# Fitting a nanobody to a YgiT-type zinc finger protein

How does a binder grip a surface where aromatic rings and prolines lie beside polar backbone and a positive charge? The rings call for close nonpolar packing, while polar groups need partners to replace the water they lose. That was the problem posed by this site on a YgiT-type zinc finger protein from Xaviernesmea rhizosphaerae.

Here was the target: MLAKAPRLSTANEFGALIRVRCHGCRTRRHYRPLDLIAVFDNIPVLDLAPRFRCQKCSSAEFVQAEIWLPWPNEWPGLEIRELVRVDTVRRPVWKDVKV

And here was the starting nanobody: EVQLVESGGGLVQPGGSLRLSCAASGSSSIFVIMAWYRQAPGKGRELVAGIKITGDTNYADSVKGRFTISRDNAKNTLYLQMNSLRPEDTAVYYCAFLERLRRGGGLFDYWGQGTLVTVSS

Predicted starting complex, target first:
Amino acid sequence: MLAKAPRLSTANEFGALIRVRCHGCRTRRHYRPLDLIAVFDNIPVLDLAPRFRCQKCSSAEFVQAEIWLPWPNEWPGLEIRELVRVDTVRRPVWKDVKV
Amino acid sequence: EVQLVESGGGLVQPGGSLRLSCAASGSSSIFVIMAWYRQAPGKGRELVAGIKITGDTNYADSVKGRFTISRDNAKNTLYLQMNSLRPEDTAVYYCAFLERLRRGGGLFDYWGQGTLVTVSS
């Protein structure tokens, strides 16, 4: 069986998706593991939930992420949230010093 | 290279039990989904039960509570325990194994040649 805390790369080896859902709002999204690795690096799947906020309740409290293997008959027509790109932006960090 | 061999079929009376096995020969592959299908004379092939490497199972409504699917990953062997058999369970039973899901999905990689189950008085 799967390790208790599998990483995103494990899900990718199986051809699985990552299901991220909010239990409070009953919303859900499916992601490819490689897309999430590009965003968050190869972290454990359990560590994904804090990185997401439910669009309706703006909270991570009810967010859950899990490995999801669709049955072969569930794959046609499945909606996947696909990564388009990861942008790099400049974010300055300042400190005050006394001369 | 991977060959699936079913066994355990035969003739059984209504209410009887059979245990089907399906072994993958010549491979150390990991199979993420294994399933049993059946085909009765004059009908299409239908899913009977499936099991994911995660342990999740799925059963056709007509067999729920009577059939139990299980797998032994160390032996790459799939089982189907069939209890309370009925004449409508008469069919050729096929096992199917999938090594990994692909874009588009839908198709298993390997199929067995089938084992006949006949339920008749």

Every structure and binding effect here, however plausible, was predicted rather than measured. Each variant was made from and compared with the best design so far, which we'll call the parent sequence. Residues are numbered sequentially, not by an antibody scheme, and CDR1 to CDR3 are the nanobody's binding loops.

## D56F, T57I and R103M

The first variant combined D56F and T57I in CDR2 with R103M in CDR3, and it came out behind in the prediction. All three traded polar or charged side chains for greasy ones. Neither this variant nor the starting nanobody could be placed reliably on the target, so contacts offered no explanation.

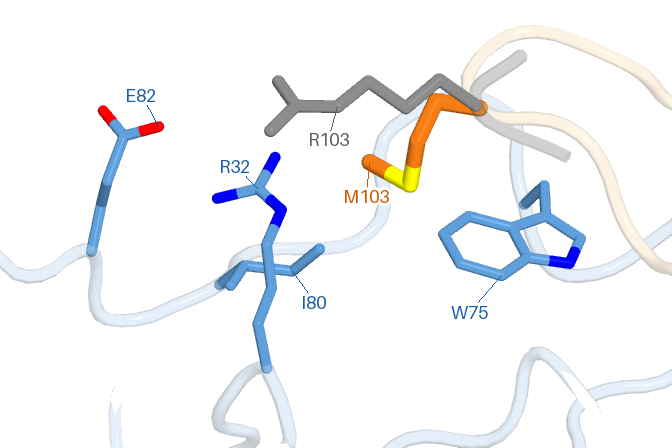
R103M near target R32, W75, I80 and E82, with the old side chain gray, the new one orange and the target residues blue. Throughout, dashed lines are the polar contacts of just the one model drawn; the discussion ignores those that don't recur across predictions.

## G50D and R103M

Pairing R103M with G50D in CDR2 was computed to be unfavorable. The pair removed a positive charge and put an acid where there had been no side chain. The binding geometry remained unresolved.

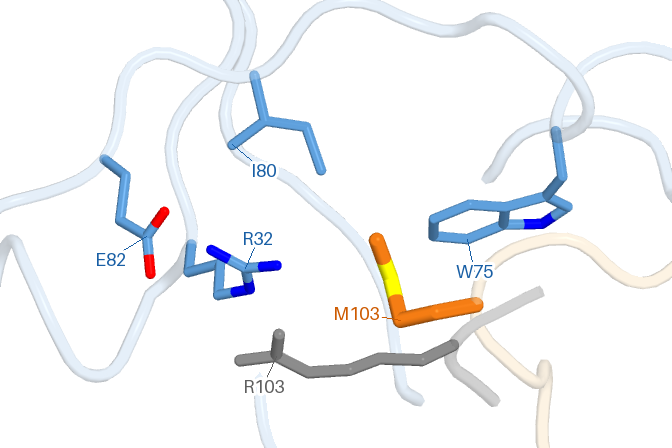
R103M with target R32, W75, I80 and E82.

## V32L, K52S and R103D

With V32L in CDR1, K52S in CDR2 and R103D in CDR3, the modelled interaction got weaker. This lengthened a nonpolar side chain, removed one charge and reversed another, again without a dependable structure to interpret. The starting nanobody remained the parent sequence.

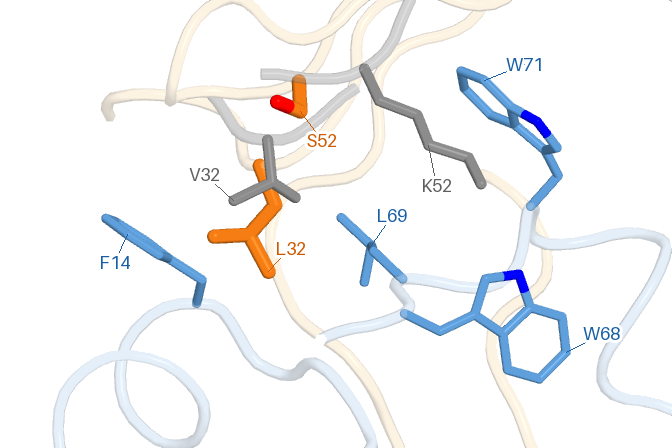
K52S and V32L beside target F14, W68, L69 and W71.

## L98Y and R100T

Two CDR3 substitutions, L98Y and R100T, were predicted to improve binding greatly. Now there was an interface to inspect: binder Y98 rested against target P72, and binder T100 against target G15.

Aromatic rings stack well on proline, and a short threonine can approach the backbone that glycine leaves exposed. Removing an arginine may also have helped at a site containing the target's positive R32. Neither substitution could take sole credit, and both entered the parent sequence.

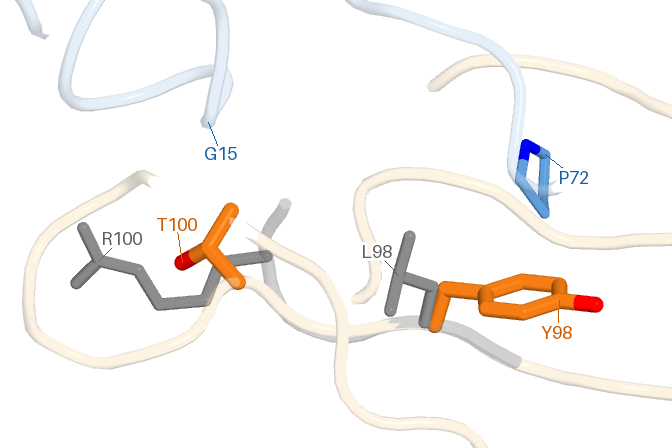
R100T and L98Y with target G15 and P72, the old binder superimposed on the new pose.

## T100N, R103H and G106L

The CDR3 combination T100N, R103H and G106L fell behind in the prediction. Binder R103 had sat near the like charge of target R32, whereas histidine hydrogen-bonded to target N12 and lay against N12 and L34. That looked helpful, so the cost perhaps lay elsewhere. Binder N100 still met target G15, though with a different shape, and L106 lost the glycine's faint contact with target W75.

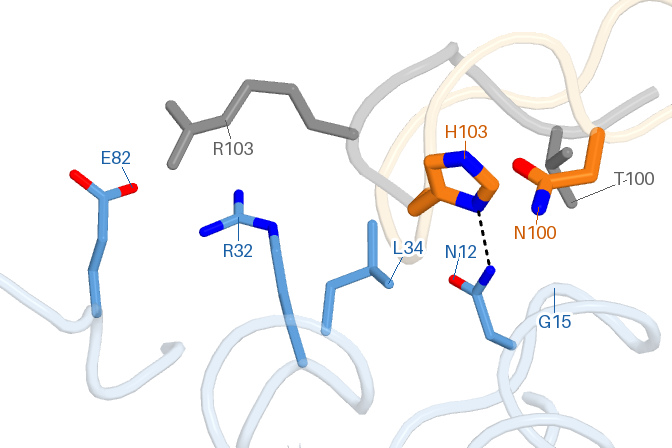
R103H and T100N among target N12, G15, R32, L34 and E82.

## G50S and T100N

When G50S accompanied T100N, the modelled interaction got much weaker. Binder G50 had grazed target W71 and T100 had covered target G15, but the variant had no trustworthy placement. Both spots may have been sensitive to side-chain shape.

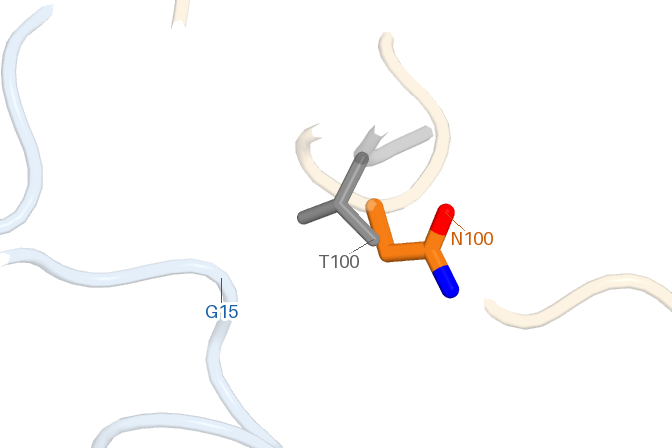
T100N beside target G15, the variant superimposed on the parent's pose.

## I53L and N58Y

In CDR2, I53L with N58Y was predicted to impair binding. Leucine only brushed target F14, against which isoleucine had packed, while tyrosine kept the asparagine's contact with target W71. Binder T54 also lost target F14, and binder L107 lost target P72. Moving a branch and adding a ring apparently disturbed the wider fit.

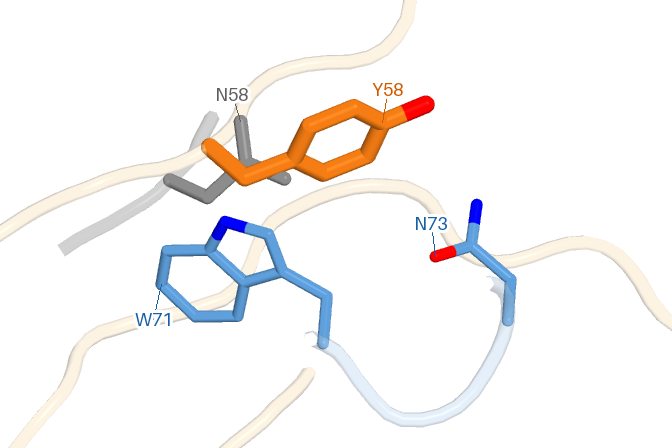
N58Y near target W71 and N73.

## I33Y and N58M

I33Y in CDR1 and N58M in CDR2 were together computed to be strongly unfavorable. Binder I33 had spanned target L69, W71 and P72, and tyrosine gave up L69. Methionine stayed against target W71, but binder T54 came away from target F14. A flat ring may have fitted poorly where a compact, branched side chain had nestled.

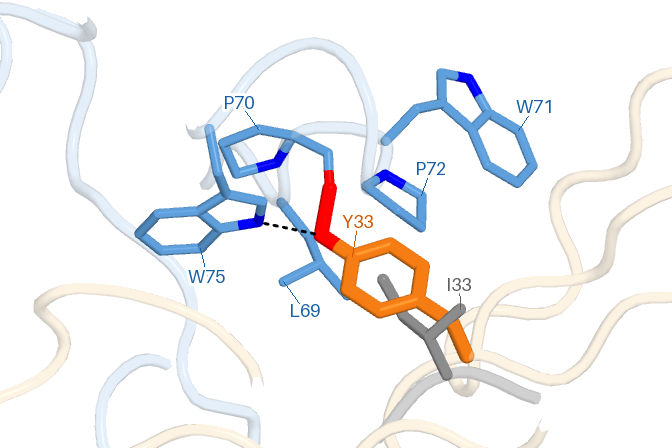
I33Y among target L69, P70, W71, P72 and W75.

## T100L and G106Y

The variant carrying T100L and G106Y came out far behind in the prediction. The original small CDR3 residues had lain against target G15 and just within reach of target W75, respectively. With larger ones, no reliable binding arrangement emerged, possibly because the loop could no longer approach closely.

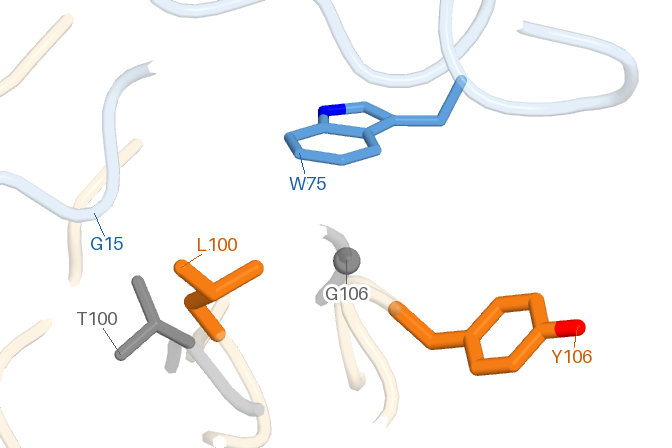
T100L and G106Y with target G15 and W75.

## I51G, T54I and Y98P

Combining I51G and T54I in CDR2 with Y98P in CDR3 made the modelled interaction far weaker. In the parent sequence, these positions had respectively skimmed target W71 and pressed on F14 and P72. The variant's placement was uncertain. Glycine loosens a backbone, and proline removes a backbone hydrogen-bond donor, so the loops may have lost support along with the tyrosine ring.

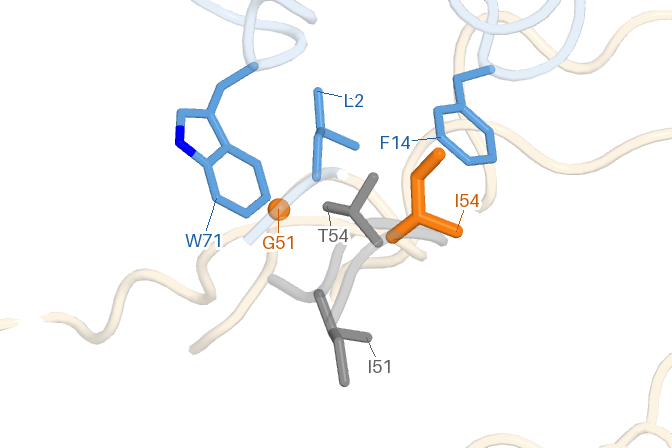
T54I and I51G with target L2, F14 and W71, the variant overlaid on the parent's pose.

## N58V, G104E and G106P

Next came N58V in CDR2 with G104E and G106P in CDR3, a set computed to be unfavorable. Valine maintained contact with target W71, and proline still grazed target W75. Binder G104 had lightly touched target L17, R32 and W75, but glutamate found no lasting partner, even with that arginine nearby. Binder L107 also slipped off target P72, suggesting a shifted loop.

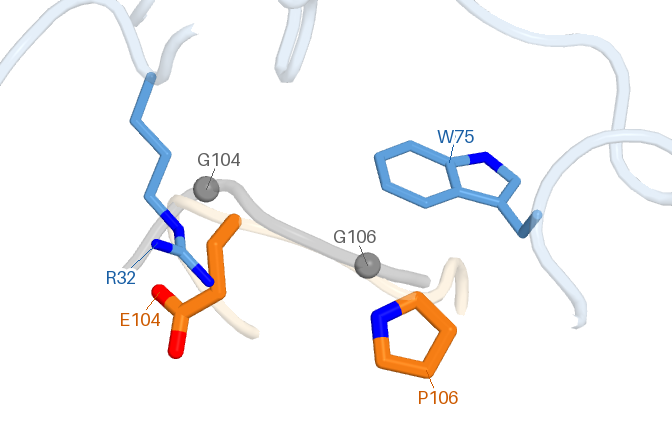
G104E and G106P near target R32 and W75.

## R103P and G105S

With R103P and G105S in CDR3, the variant came out ahead in the prediction. Proline removed the positive charge beside target R32, leaned on target N12 and hydrogen-bonded to R32 through its backbone. Binder G104 gained a backbone hydrogen bond to R32 as well. Serine kept the glycine's light contacts with target R32 and W75, though not I80.

The likely benefit was that the target's arginine now faced carbonyl oxygens instead of a repelling charge, although the proline was not tested alone. Both substitutions were carried forward.

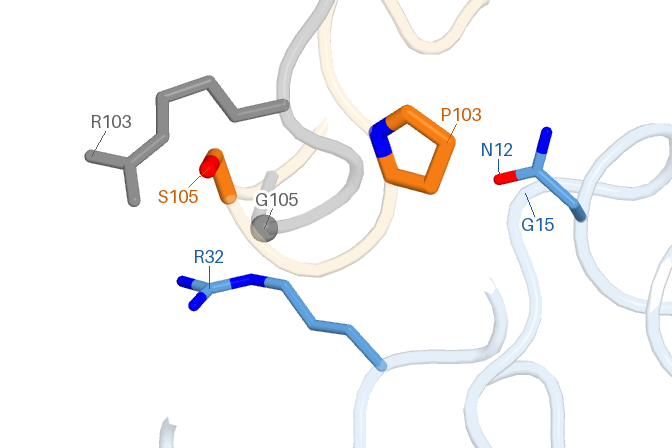
R103P and G105S with target N12, G15 and R32, the old binder overlaid on the new pose.

## Y98L and G106W

The reversion Y98L, together with G106W, was predicted to impair binding severely. It removed the ring that had rested on target P72 and added a bulky one where glycine had skimmed target W75. The complex could no longer be modelled with confidence, and either CDR3 substitution might have been responsible.

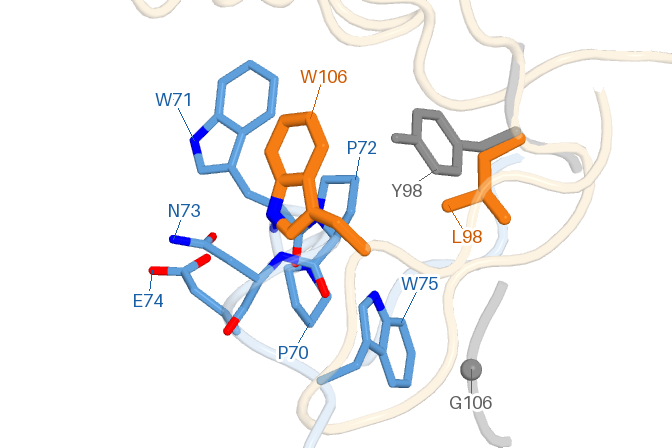
G106W and Y98L with target P70, W71, P72, N73, E74 and W75, the variant placed on the parent's pose.

## G104D and S105R

The modelled interaction got weaker with G104D and S105R in CDR3. Aspartate lay against target R32 and formed a salt bridge in place of the glycine's backbone hydrogen bond. The new arginine brushed only target W75, and binder P103 lost target N12. The salt bridge may have been offset by a changed loop shape or the new positive charge next door.

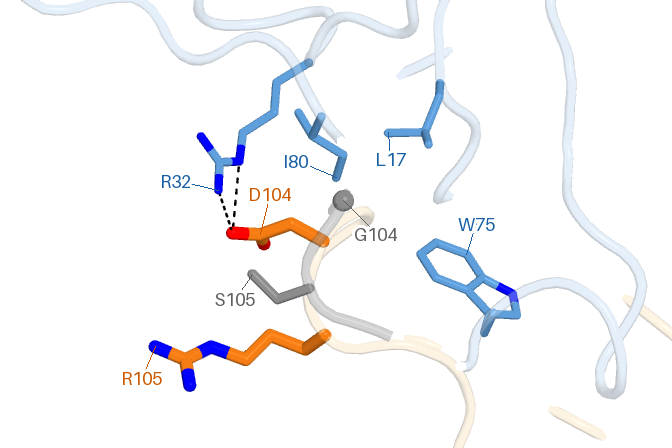
G104D and S105R among target L17, R32, W75 and I80.

## G50S and K52R

G50S and K52R, both in CDR2, were computed to be highly unfavorable. The contacts did not explain this. Serine sat more fully against target W71 than glycine had, and arginine preserved the lysine's hydrogen bond to the target L69 backbone and its packing against L69 and W71. G50S had now appeared in two large predicted losses, though never alone.

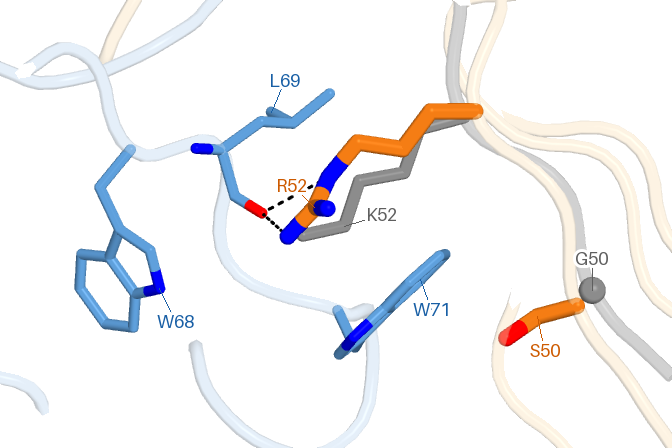
K52R and G50S beside target W68, L69 and W71.

## I51V, E99K and G104P

With I51V in CDR2 and E99K and G104P in CDR3, the modelled interaction got stronger. Valine grazed target W71 as isoleucine had, and position 99 had no persistent target contact before or after. Proline kept the backbone hydrogen bond to target R32 and added packing against it.

Nearby, binder T100 gained a hydrogen bond to the target G15 backbone and contact with W75. Binder R102 bonded to the backbone of target N12, although P103 lost its contact with that residue. Consecutive prolines plausibly held the loop in a suitable shape, but the other substitutions may have contributed. All three joined the parent sequence.

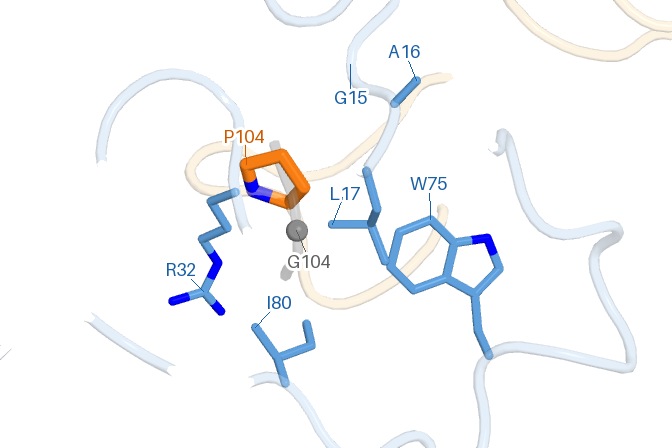
G104P among target G15, A16, L17, R32, W75 and I80.

## I33R and T57Y

I33R in CDR1 with T57Y in CDR2 landed far behind in the prediction. Binder I33 had nestled among target L69, W71 and P72, while T57 had scarcely reached W71. The variant had no credible placement. Putting a charge into that nonpolar patch was a plausible cause, though the tyrosine could not be excluded.

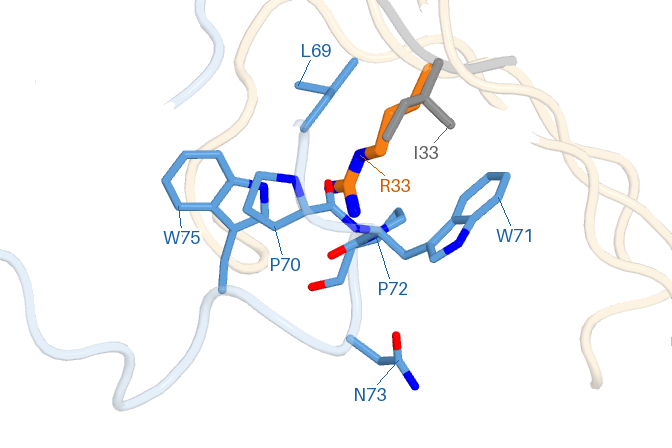
I33R with target L69, P70, W71, P72, N73 and W75, the variant superimposed on the parent's pose.

## V32I and V51I

V32I in CDR1 and the reversion V51I in CDR2 were predicted to impair binding. Each added one carbon and kept its partners: target F14 and L69 for position 32, and faintly W71 for position 51. Binder T100, however, lost target W75, hinting that the added bulk had altered the fit elsewhere.

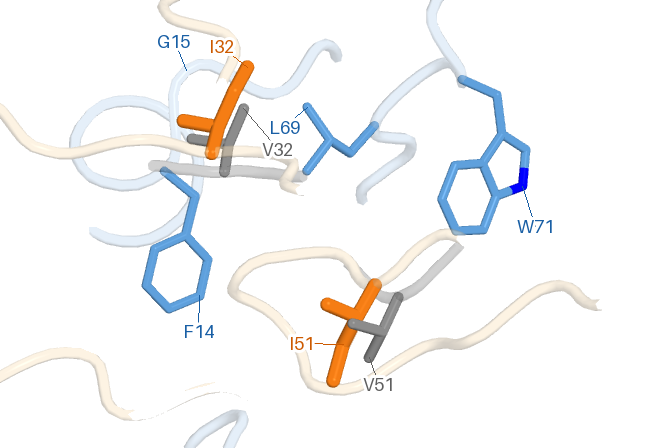
V32I and V51I with target F14, G15, L69 and W71.

## T100K and S105K

The CDR3 pair T100K and S105K was computed to be very unfavorable. Threonine had hydrogen-bonded to the target G15 backbone and fitted against G15 and W75, while serine had brushed target R32 and W75. With the lysines, the binding geometry became uncertain. Crowding near G15 and repulsion from R32 were both reasonable suspects.

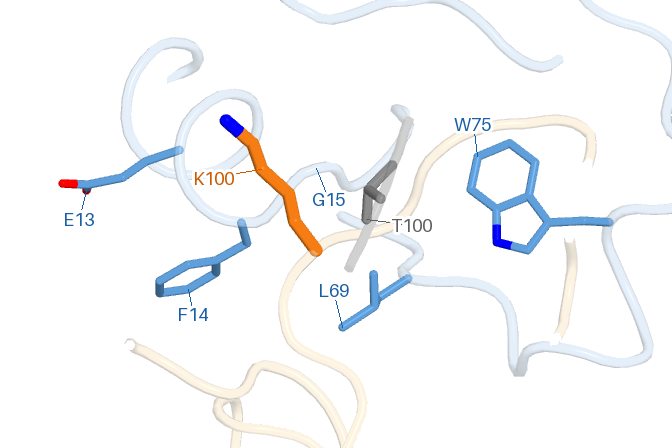
T100K near target E13, F14, G15, L69 and W75.

## L98Y, R100T, R103P, G105S, I51V, E99K and G104P

The best design overall carried these seven substitutions and came out far ahead of the starting nanobody in the prediction. Its interface was modelled with moderate confidence.

This was its sequence: EVQLVESGGGLVQPGGSLRLSCAASGSSSIFVIMAWYRQAPGKGRELVAGVKITGDTNYADSVKGRFTISRDNAKNTLYLQMNSLRPEDTAVYYCAFYKTLRPPSGLFDYWGQGTLVTVSS

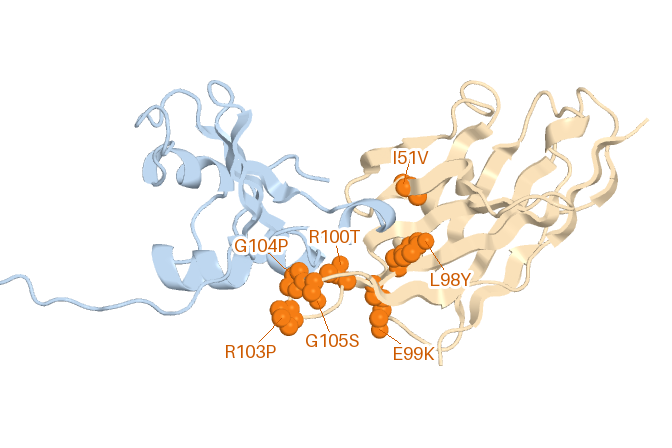
The whole complex, with the target pale blue, the binder pale orange and side chains that differ from the start as orange spheres.

So what did this target want? Over its nonpolar surface, the predictions favored compact, branched binder residues: V32, I53 and T54 against target F14, and I33 against target L69, W71 and P72. Binder K52 and N58 lay on target W71, with the lysine also bonding to the L69 backbone. The binder's aromatic Y98 and aliphatic L107 covered target P72, and L107 also reached W75.

On the polar side, the predictions favored hydrogen bonds involving backbone. The binder's small T100 bonded to the backbone of target G15, and its long R102 to that of target N12 and E13. Binder P103 and P104 offered target R32 an uncharged surface, with P104 supplying a backbone acceptor.

The predictions disfavored variants with extra bulk at binder positions 32, 33 or 100, replacements for glycine at 50 or 106, acids at 104, or positive side chains near target R32. Since substitutions always came in groups, each of these preferences remained an inference.